# Side-chain swaps in a minibinder for a GAF domain-containing protein

The target is a GAF domain-containing protein from a Bacillota bacterium.

Target sequence: MFMGRNLPWIKINDFLVGVGAERTVQGFCRSILNQISDLVPYDTSVAWFEMGPTRPVKLCDNLGVPAKWVTAHNNYYYKTAPAHADLNVKKATFSNYKLFQHTEYYQDFLHPLGVRYGAGIILHDLRGKTALALCLTDSKYNYGKDRRVASLLETIQPHLENYYSSLNLISKQSIDEFYLAELQEGCKTLSKREAEVAGLLC

Starting binder: SDDDYEAVEYTLDASGVPEDSVLVPKQEPYDDDNLPLVVYALVDGRWVPVAEVTSPAPEDDEDLTASFEFNGDGTATLTVTWKKS

Backbone model:
Amino acid sequence: MFMGRNLPWIKINDFLVGVGAERTVQGFCRSILNQISDLVPYDTSVAWFEMGPTRPVKLCDNLGVPAKWVTAHNNYYYKTAPAHADLNVKKATFSNYKLFQHTEYYQDFLHPLGVRYGAGIILHDLRGKTALALCLTDSKYNYGKDRRVASLLETIQPHLENYYSSLNLISKQSIDEFYLAELQEGCKTLSKREAEVAGLLC
Amino acid sequence: SDDDYEAVEYTLDASGVPEDSVLVPKQEPYDDDNLPLVVYALVDGRWVPVAEVTSPAPEDDEDLTASFEFNGDGTATLTVTWKKS
């Protein structure tokens, strides 16, 4: 895993204690994105809520991504993304997005945002229904060549996954409310009552 | 131009991959010597792994790129290119 004693263990503990206090998935995502910068530097960070075996669906939260790009991603660019191809990986994943430069996702989304490198982990609901992908991106820092980043991310991943699974058991209503809000934003012709019915029945 | 770059080619088994699909290499954690890549293809709306290769790891990855070409016989050629150090 790692060979040295140079991981910032006190900071890791403080991070895990802090994010473990959250009682909703949304608060958990926000807390992670806010606090992980003390451990791993980034230009932007994102949390993707992935449903079942389908490809990544929606950005759950972010820091540093302009609102118009969040909207564009949620409406279209998530379809073009070769991200998170192996949802069962417990290891840290890394991207050098120049390797994607032939794709629409790179040319039209990543490149204009100045995104070059990515690092991420995937948190599975241990009941097997959902996954939460956490990604850090940067224009200059090649995460994949820094073994401490891999060691750090793989150290926190099982703890974050346990918290996520526990939150799904406790905060099932919050997850349903998140899906409902997504339906209302994606379909402006539905009333709130109609969206509640669509989200619960279809 | 060509004298400033190195390249390595890989022949991949792409027999289950439509020729109008996209192949994308995704890096694994690596060291100074070796860059492991998992190659994914978009098949029926899903990214599936189709190959694993190991590229030399360049000292400077600023110009590191990849390209591919379907060969028409159920194989594809992946080319990884980087600037000489």

All structures and binding effects here are computed predictions, not measurements.

## Step 1

The binder's Gln27 rests on target Phe94, Ser95 and Asn96, Asp32 has no steady contact, and Asp61 hydrogen-bonds to target Asn96, Arg116, Tyr117 and Asn142. Are Gln27 to His, Asp32 to Ser and Asp61 to Val tolerated without loss of affinity?

Prediction: No, much affinity is lost, and no reliable pose emerges. Valine cannot make aspartate's side-chain hydrogen bonds, a plausible but unisolated cause. The starting binder remains the reference, the design each new swap builds on.

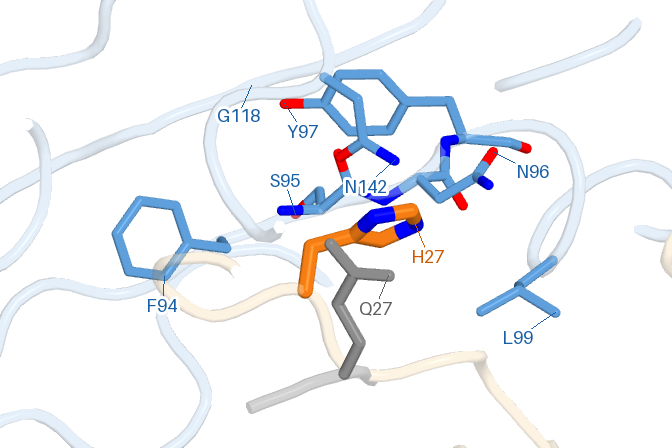
Gln27 to His near target Phe94, Ser95 and Asn96, with the old side chain gray, the new one orange and target residues blue. In every panel, a dashed line is a polar contact in that particular model; the text goes by what most predictions agree on, which may be fewer bonds.

## Step 2

Binder Lys26 hydrogen-bonds to the target's Ser95 and Phe94 backbone. Does Lys26 to Gln sacrifice binding strength?

Prediction: No, strength is roughly preserved. Glutamine makes both bonds, suggesting that hydrogen bonding matters more here than charge. The reference keeps lysine.

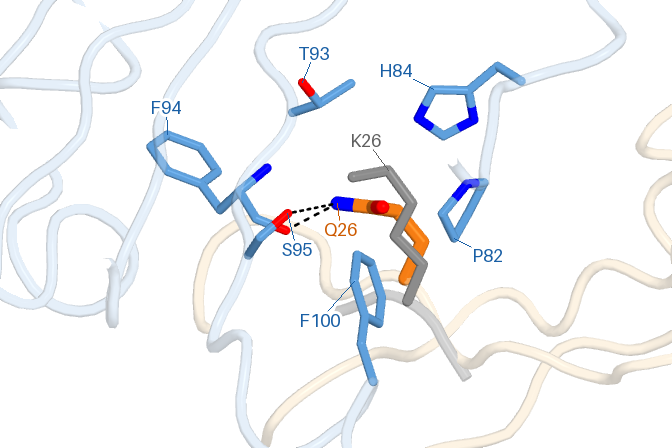
Lys26 to Gln beside target Phe94 and Ser95.

## Step 3

Val22, in a binder loop, grazes target His102 and Thr103. With Val22 to His, does the binder hold on any differently?

Prediction: Yes, it loses hold and has no dependable pose. A polar ring may suit this spot less than an aliphatic side chain does. Valine stays.

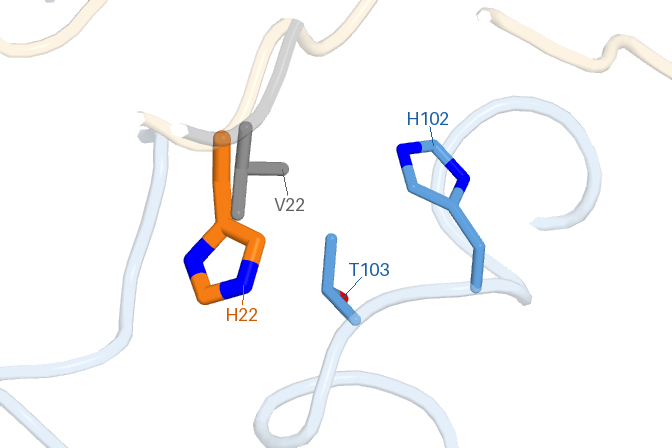
Val22 to His near target His102 and Thr103.

## Step 4

On the binder's strands, Tyr40 brushes target Ala85, Leu42 has no steady partner, and Ala66 skims target Leu99 and His102. Does affinity survive Tyr40 to Phe, Leu42 to Val and Ala66 to Asn?

Prediction: No, affinity drops and the pose is uncertain. Such light contacts do not explain the loss. The reference stands.

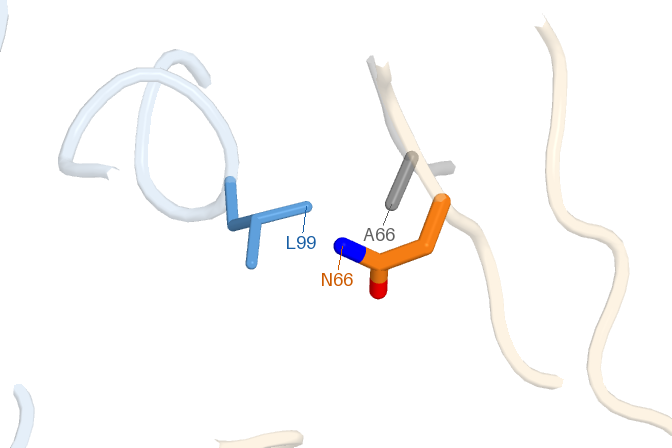
Ala66 to Asn near target Leu99.

## Step 5

Thr65, on the binder's fifth strand, lies against target Gln101. Does Thr65 to Arg cost binding strength?

Prediction: No, strength improves, and this becomes the reference. Arginine only grazes target Lys98, Leu99 and Gln101, while binder Asp32 gains a salt bridge to target Lys145. The benefit may therefore be indirect.

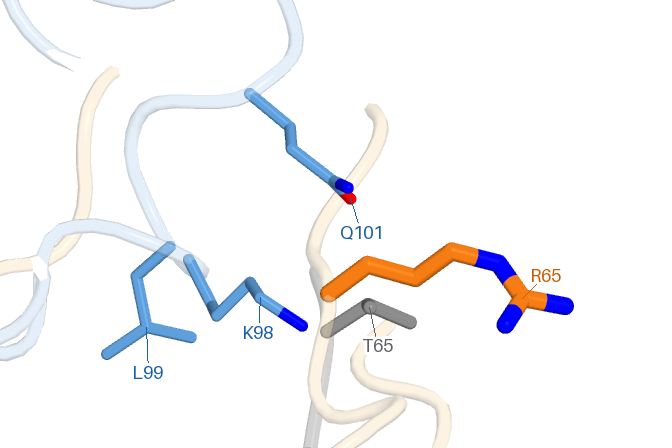
Thr65 to Arg beside target Lys98, Leu99 and Gln101.

## Step 6

In the binder's loops, Val22 brushes target His102 and Thr103, Pro29 meets target Phe94 and Ala150, and Leu64 rests on target Leu99. Do Val22 to Leu, Pro29 to Met and Leu64 to Ile change the hold?

Prediction: Yes, the binder holds on better, and all three enter the reference. Leu22 settles against target Thr103, Met29 reaches target Phe94, Gly144 and Arg147, and Ile64 keeps its partner. Longer nonpolar side chains at 22 and 29 may fill the surface better, though no swap is tested alone. The gain comes despite lost contacts, including binder Asp32's salt bridge.

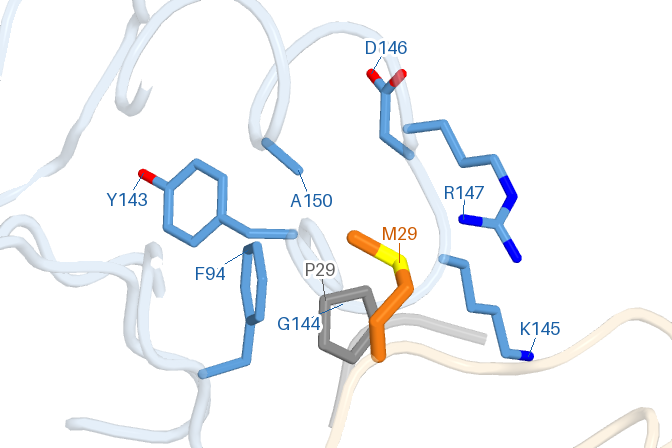
Pro29 to Met among target Phe94, Gly144 and Arg147.

## Step 7

Binder Val24 sits against target Phe100, Leu37 grazes target Leu99, and Glu62 pairs with target Arg116 while its backbone bonds to target Lys98. Are Val24 to Glu, Leu37 to Phe and Glu62 to Gln tolerated?

Prediction: No, affinity falls sharply, with no trustworthy pose. A charge against an aromatic ring and the removal of a salt bridge are both plausible causes. None is kept.

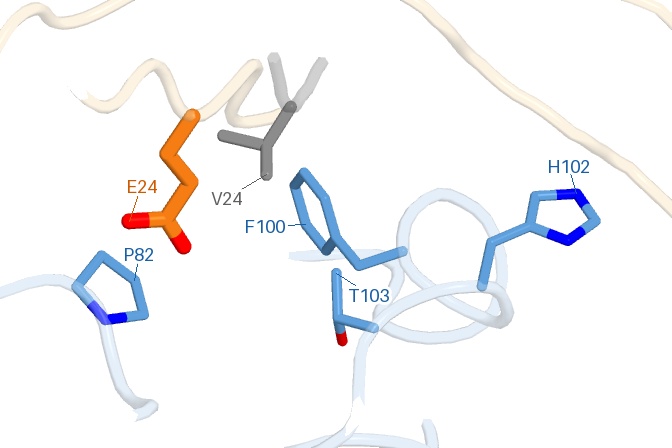
Val24 to Glu near target Pro82 and Phe100.

## Step 8

Binder Leu22 contacts target Thr103, and Leu23 bonds through its backbone to target His102. Do Leu22 to Ile and Leu23 to Glu sacrifice strength?

Prediction: Yes, a great deal, and the pose is unresolved. Glutamate could make the same backbone bond, so the contacts offer no clear explanation. Both leucines stay.

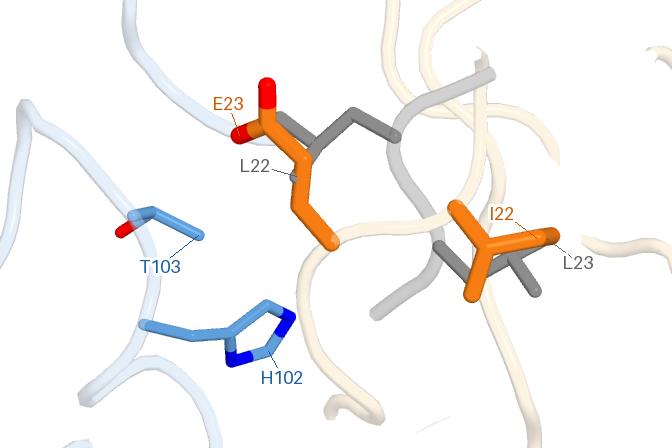
Leu22 to Ile and Leu23 to Glu near target His102 and Thr103.

## Step 9

The binder's Tyr30 lies on target Gly144 and Lys145, hydrogen-bonding to Asn142 and the Gly144 backbone. Binder Arg65 skims target Gln101, and Ala66 skims target Leu99 and His102. Do Tyr30 to Trp, Arg65 to Thr and Ala66 to Ser alter the hold?

Prediction: Yes, the binder loses much of its hold, so the reference stands. Thr65 rests on target Lys98 and Gln101, and Ser66 bonds to the target's Leu99 backbone. However, Trp30 lacks the bond to target Asn142, the pose shifts, and binder Lys26 loses both hydrogen bonds. The larger ring may fit poorly, but the helpful Arg65 is also gone.

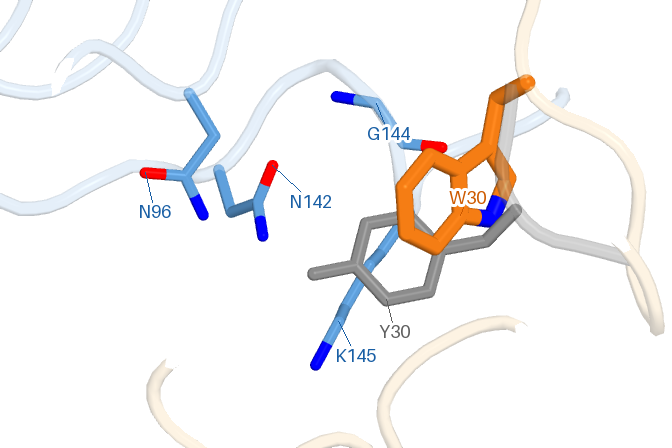
Tyr30 to Trp beside target Asn142, Gly144 and Lys145.

## Step 10

Ala7, on the binder's first strand, has no steady contact, while Gln27, on its second, now rests on target Asn96. Is affinity retained with Ala7 to Ser and Gln27 to Asn?

Prediction: Yes, it even improves, making this the reference. Asn27 nestles against target Ser95, Asn96 and Leu99 and bonds to the Asn96 backbone. Binder Tyr30 gains a bond to target Asn96, and Asp32 regains target Lys145. Since Ser7 finds no steady partner, the shorter amide's fit is the likelier cause, though it is not isolated.

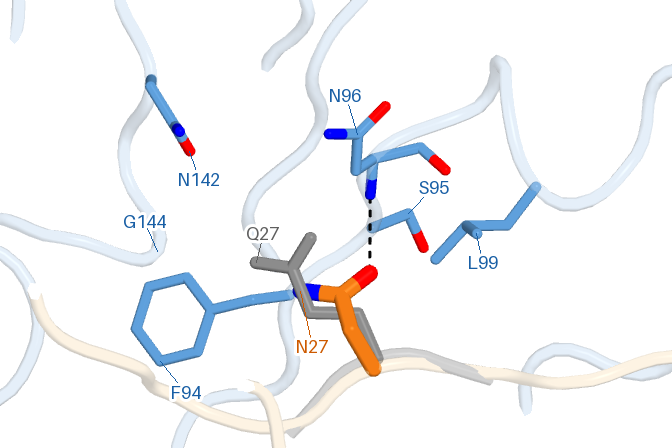
Gln27 to Asn beside target Ser95, Asn96 and Leu99.

## Step 11

Binder Tyr30 now hydrogen-bonds to target Asn96, Asn142 and Gly144 and lies along Lys145. Does Tyr30 to Arg give up binding strength?

Prediction: Yes, this swap alone gives up a great deal and leaves no reliable pose. Flexible, positive arginine probably cannot replace a ring that holds a hydroxyl near the target's two asparagines. Tyrosine stays.

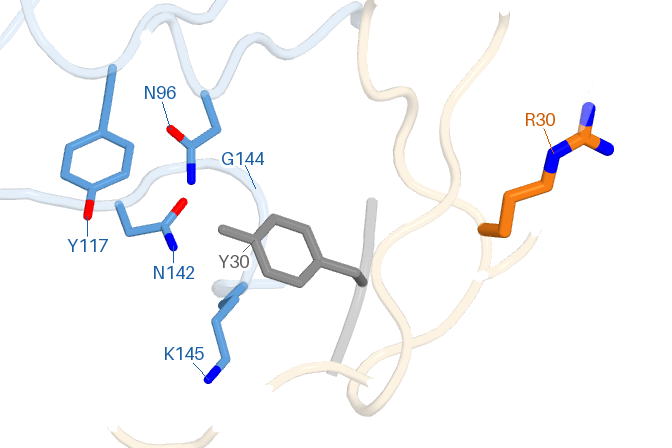
Tyr30 to Arg near target Asn96, Asn142 and Lys145.

## Step 12

Binder Asp61 bonds to target Asn96 and Tyr117 and forms a salt bridge with Arg116, while binder Ile64 rests on target Leu99. With Asp61 to Glu and Ile64 to Met, is the hold any different?

Prediction: Yes, it is far weaker and the pose is uncertain, so neither is kept. Glutamate preserves the charge, but its extra carbon may misplace the carboxylate. Methionine could also contribute.

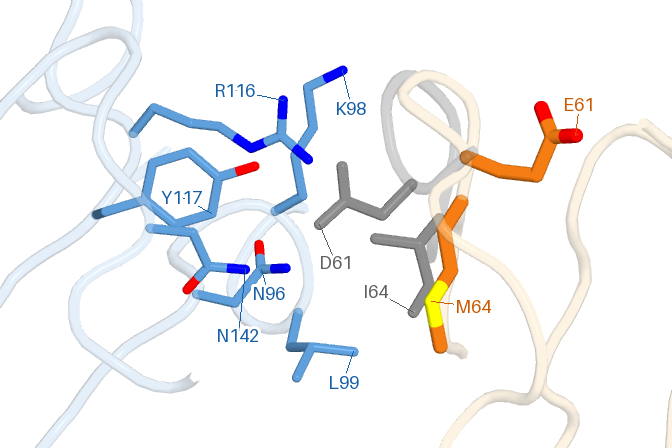
Asp61 to Glu and Ile64 to Met near target Asn96, Leu99, Arg116 and Tyr117.

## Step 13

Binder Leu37 and Ala66 both graze target Leu99, and Ala66 also skims target His102. Are Leu37 to Ile and Ala66 to Lys tolerated?

Prediction: No, affinity drops steeply, with no dependable pose. The slight contacts explain little, though position 66 may lack room for lysine. The reference is unchanged.

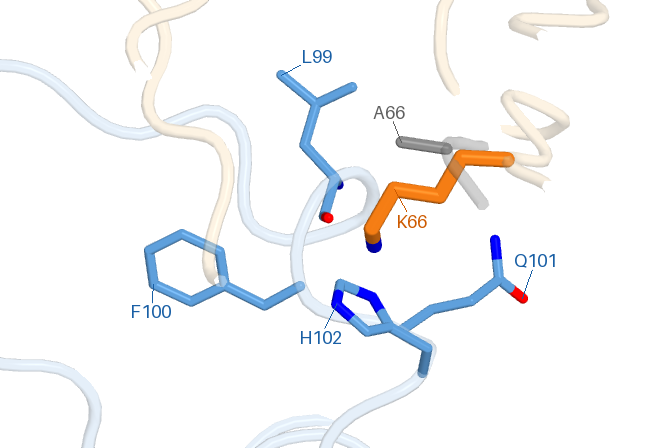
Ala66 to Lys near target Leu99 and His102.

## Step 14

Binder Tyr30 bonds to target Asn96, Asn142 and Gly144, and binder Tyr40 now bonds to target Asp86. Do Tyr30 to Thr and Tyr40 to Arg sacrifice strength?

Prediction: Yes, heavily, and both are dropped. Thr30 retains only a bond to the target's Gly144 backbone, its hydroxyl probably falling short of the asparagines. Arg40 merely brushes target Ala85 and Asp86, forming no salt bridge despite its charge.

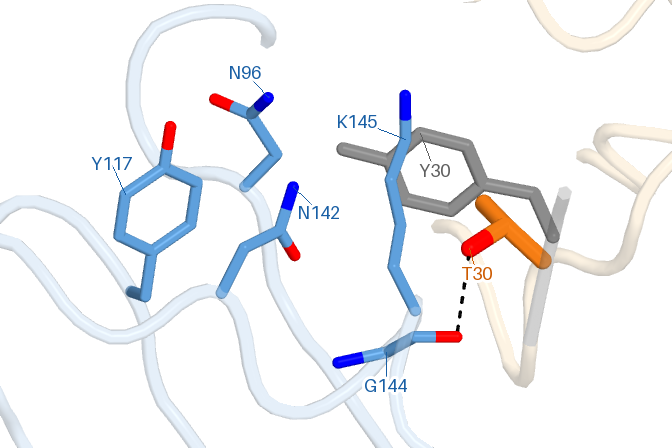
Tyr30 to Thr beside target Asn96, Asn142 and Gly144.

## Step 15

Pro25, in the binder's second strand, lies against target Leu99, which binder Leu37 also grazes. Do Pro25 to Glu and Leu37 to Lys change how the binder holds on?

Prediction: Yes, it loses much of its hold and has no credible pose. Charges are likely unwelcome around the target's nonpolar leucine. Neither carries forward.

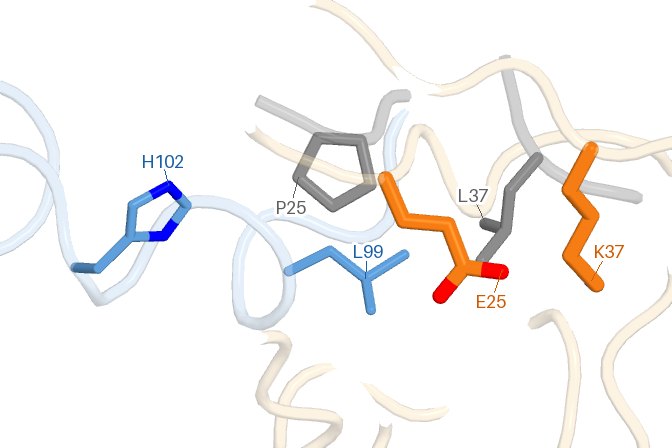
Pro25 to Glu and Leu37 to Lys near target Leu99.

## Step 16

Binder Leu37 skims target Leu99, Leu42 skims target Arg55, and Glu62 bonds to target Lys98 and Arg116. Does affinity withstand Leu37 to Val, Leu42 to Pro and Glu62 to Phe?

Prediction: No, the loss is large and the pose unresolved. Phenylalanine cannot form a salt bridge, and proline may disrupt the binder's third strand. The reference stands.

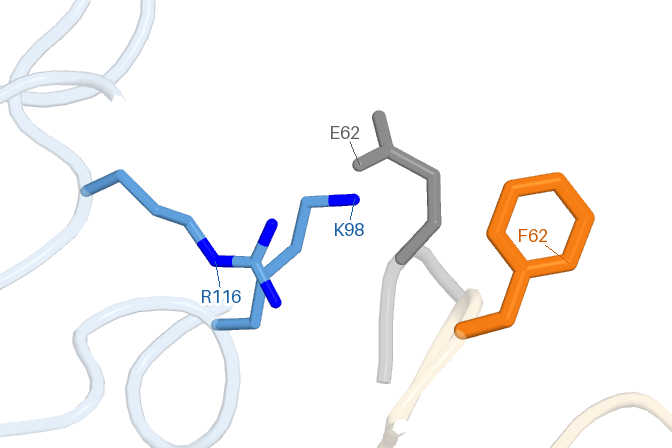
Glu62 to Phe near target Lys98 and Arg116.

## Step 17

Binder Tyr30 bonds to target Asn96, Asn142 and Gly144, and binder Asp32 pairs with target Lys145. Do Tyr30 to Phe and Asp32 to Asn cost strength?

Prediction: Yes, a great deal, so neither is kept. Phe30 lies against target Phe94, Ala150 and the stretch from Gly144 to Arg147, but makes no hydrogen bonds. Asn32 touches target Arg147 and has no salt bridge. Broader packing apparently cannot replace these polar links.

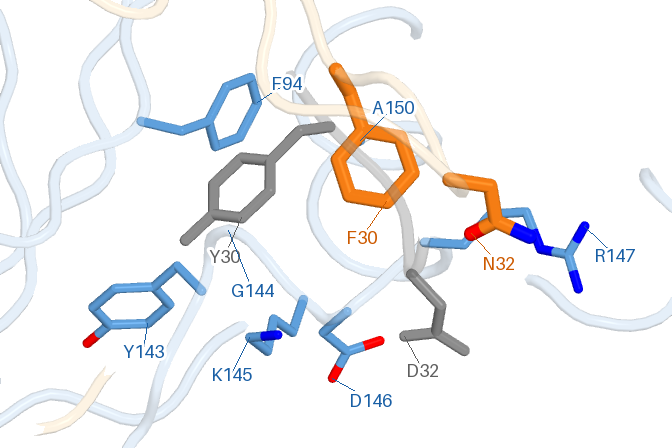
Tyr30 to Phe and Asp32 to Asn near target Phe94, Lys145 and Arg147.

## Step 18

Binder Tyr30 links target Asn96, Asn142 and Gly144, while binder Glu62 links target Lys98 and Arg116. With Tyr30 to Val and Glu62 to Leu, does the hold differ?

Prediction: Yes, it weakens greatly, with no reliable pose. Both replacements are nonpolar, so the missing hydroxyl and carboxylate are likely causes. The reference stays.

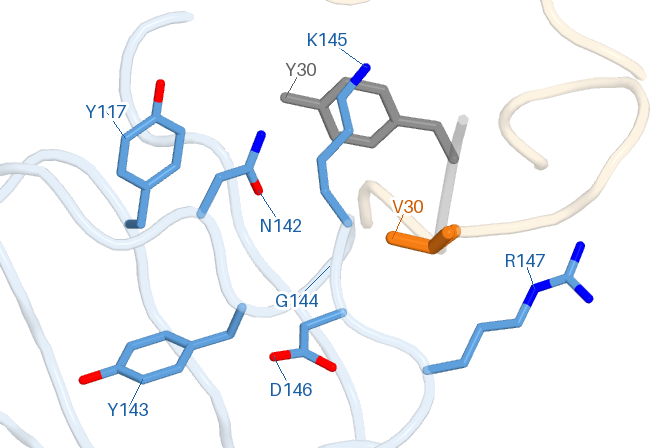
Tyr30 to Val near target Asn142, Gly144 and Lys145.

## What does this target want from a binder?

The best design comes from step 10 and carries Ala7 to Ser, Val22 to Leu, Gln27 to Asn, Pro29 to Met, Leu64 to Ile and Thr65 to Arg. It has a confidently modelled interface and is predicted to bind far better than the start.

Final binder: SDDDYESVEYTLDASGVPEDSLLVPKNEMYDDDNLPLVVYALVDGRWVPVAEVTSPAPEDDEDIRASFEFNGDGTATLTVTWKKS

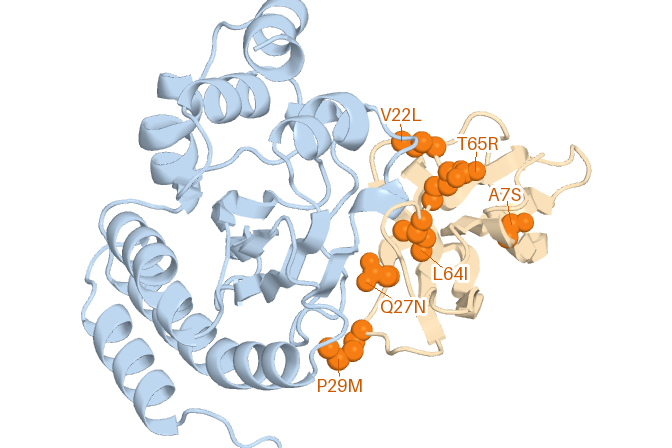
The final complex, with the target pale blue, the binder pale orange and side chains that differ from the start as orange spheres.

The predictions favor precisely placed polar groups around target Asn96, Arg116 and Asn142: binder Asn27, Tyr30, Asp61 and Glu62. Every variant replacing one of the last three fares far worse, although only Tyr30 is changed alone. Binder position 26 accepts lysine or glutamine, both able to bond to target Phe94 and Ser95. Arginine is favored over threonine at binder position 65, for unclear reasons.

They also favor nonpolar packing: binder Leu22 on target Thr103, Val24 on target Pro82 and Phe100, Pro25 and Ile64 on target Leu99, and Met29 across target Phe94 and Arg147.

The computed results argue against histidine at binder position 22 and, less directly, against charges near target Leu99 and Phe100 or trading hydrogen bonds for bulk. Lightly touching positions also deserve caution, since every combination altering binder Leu37 or Ala66 is predicted to lose affinity.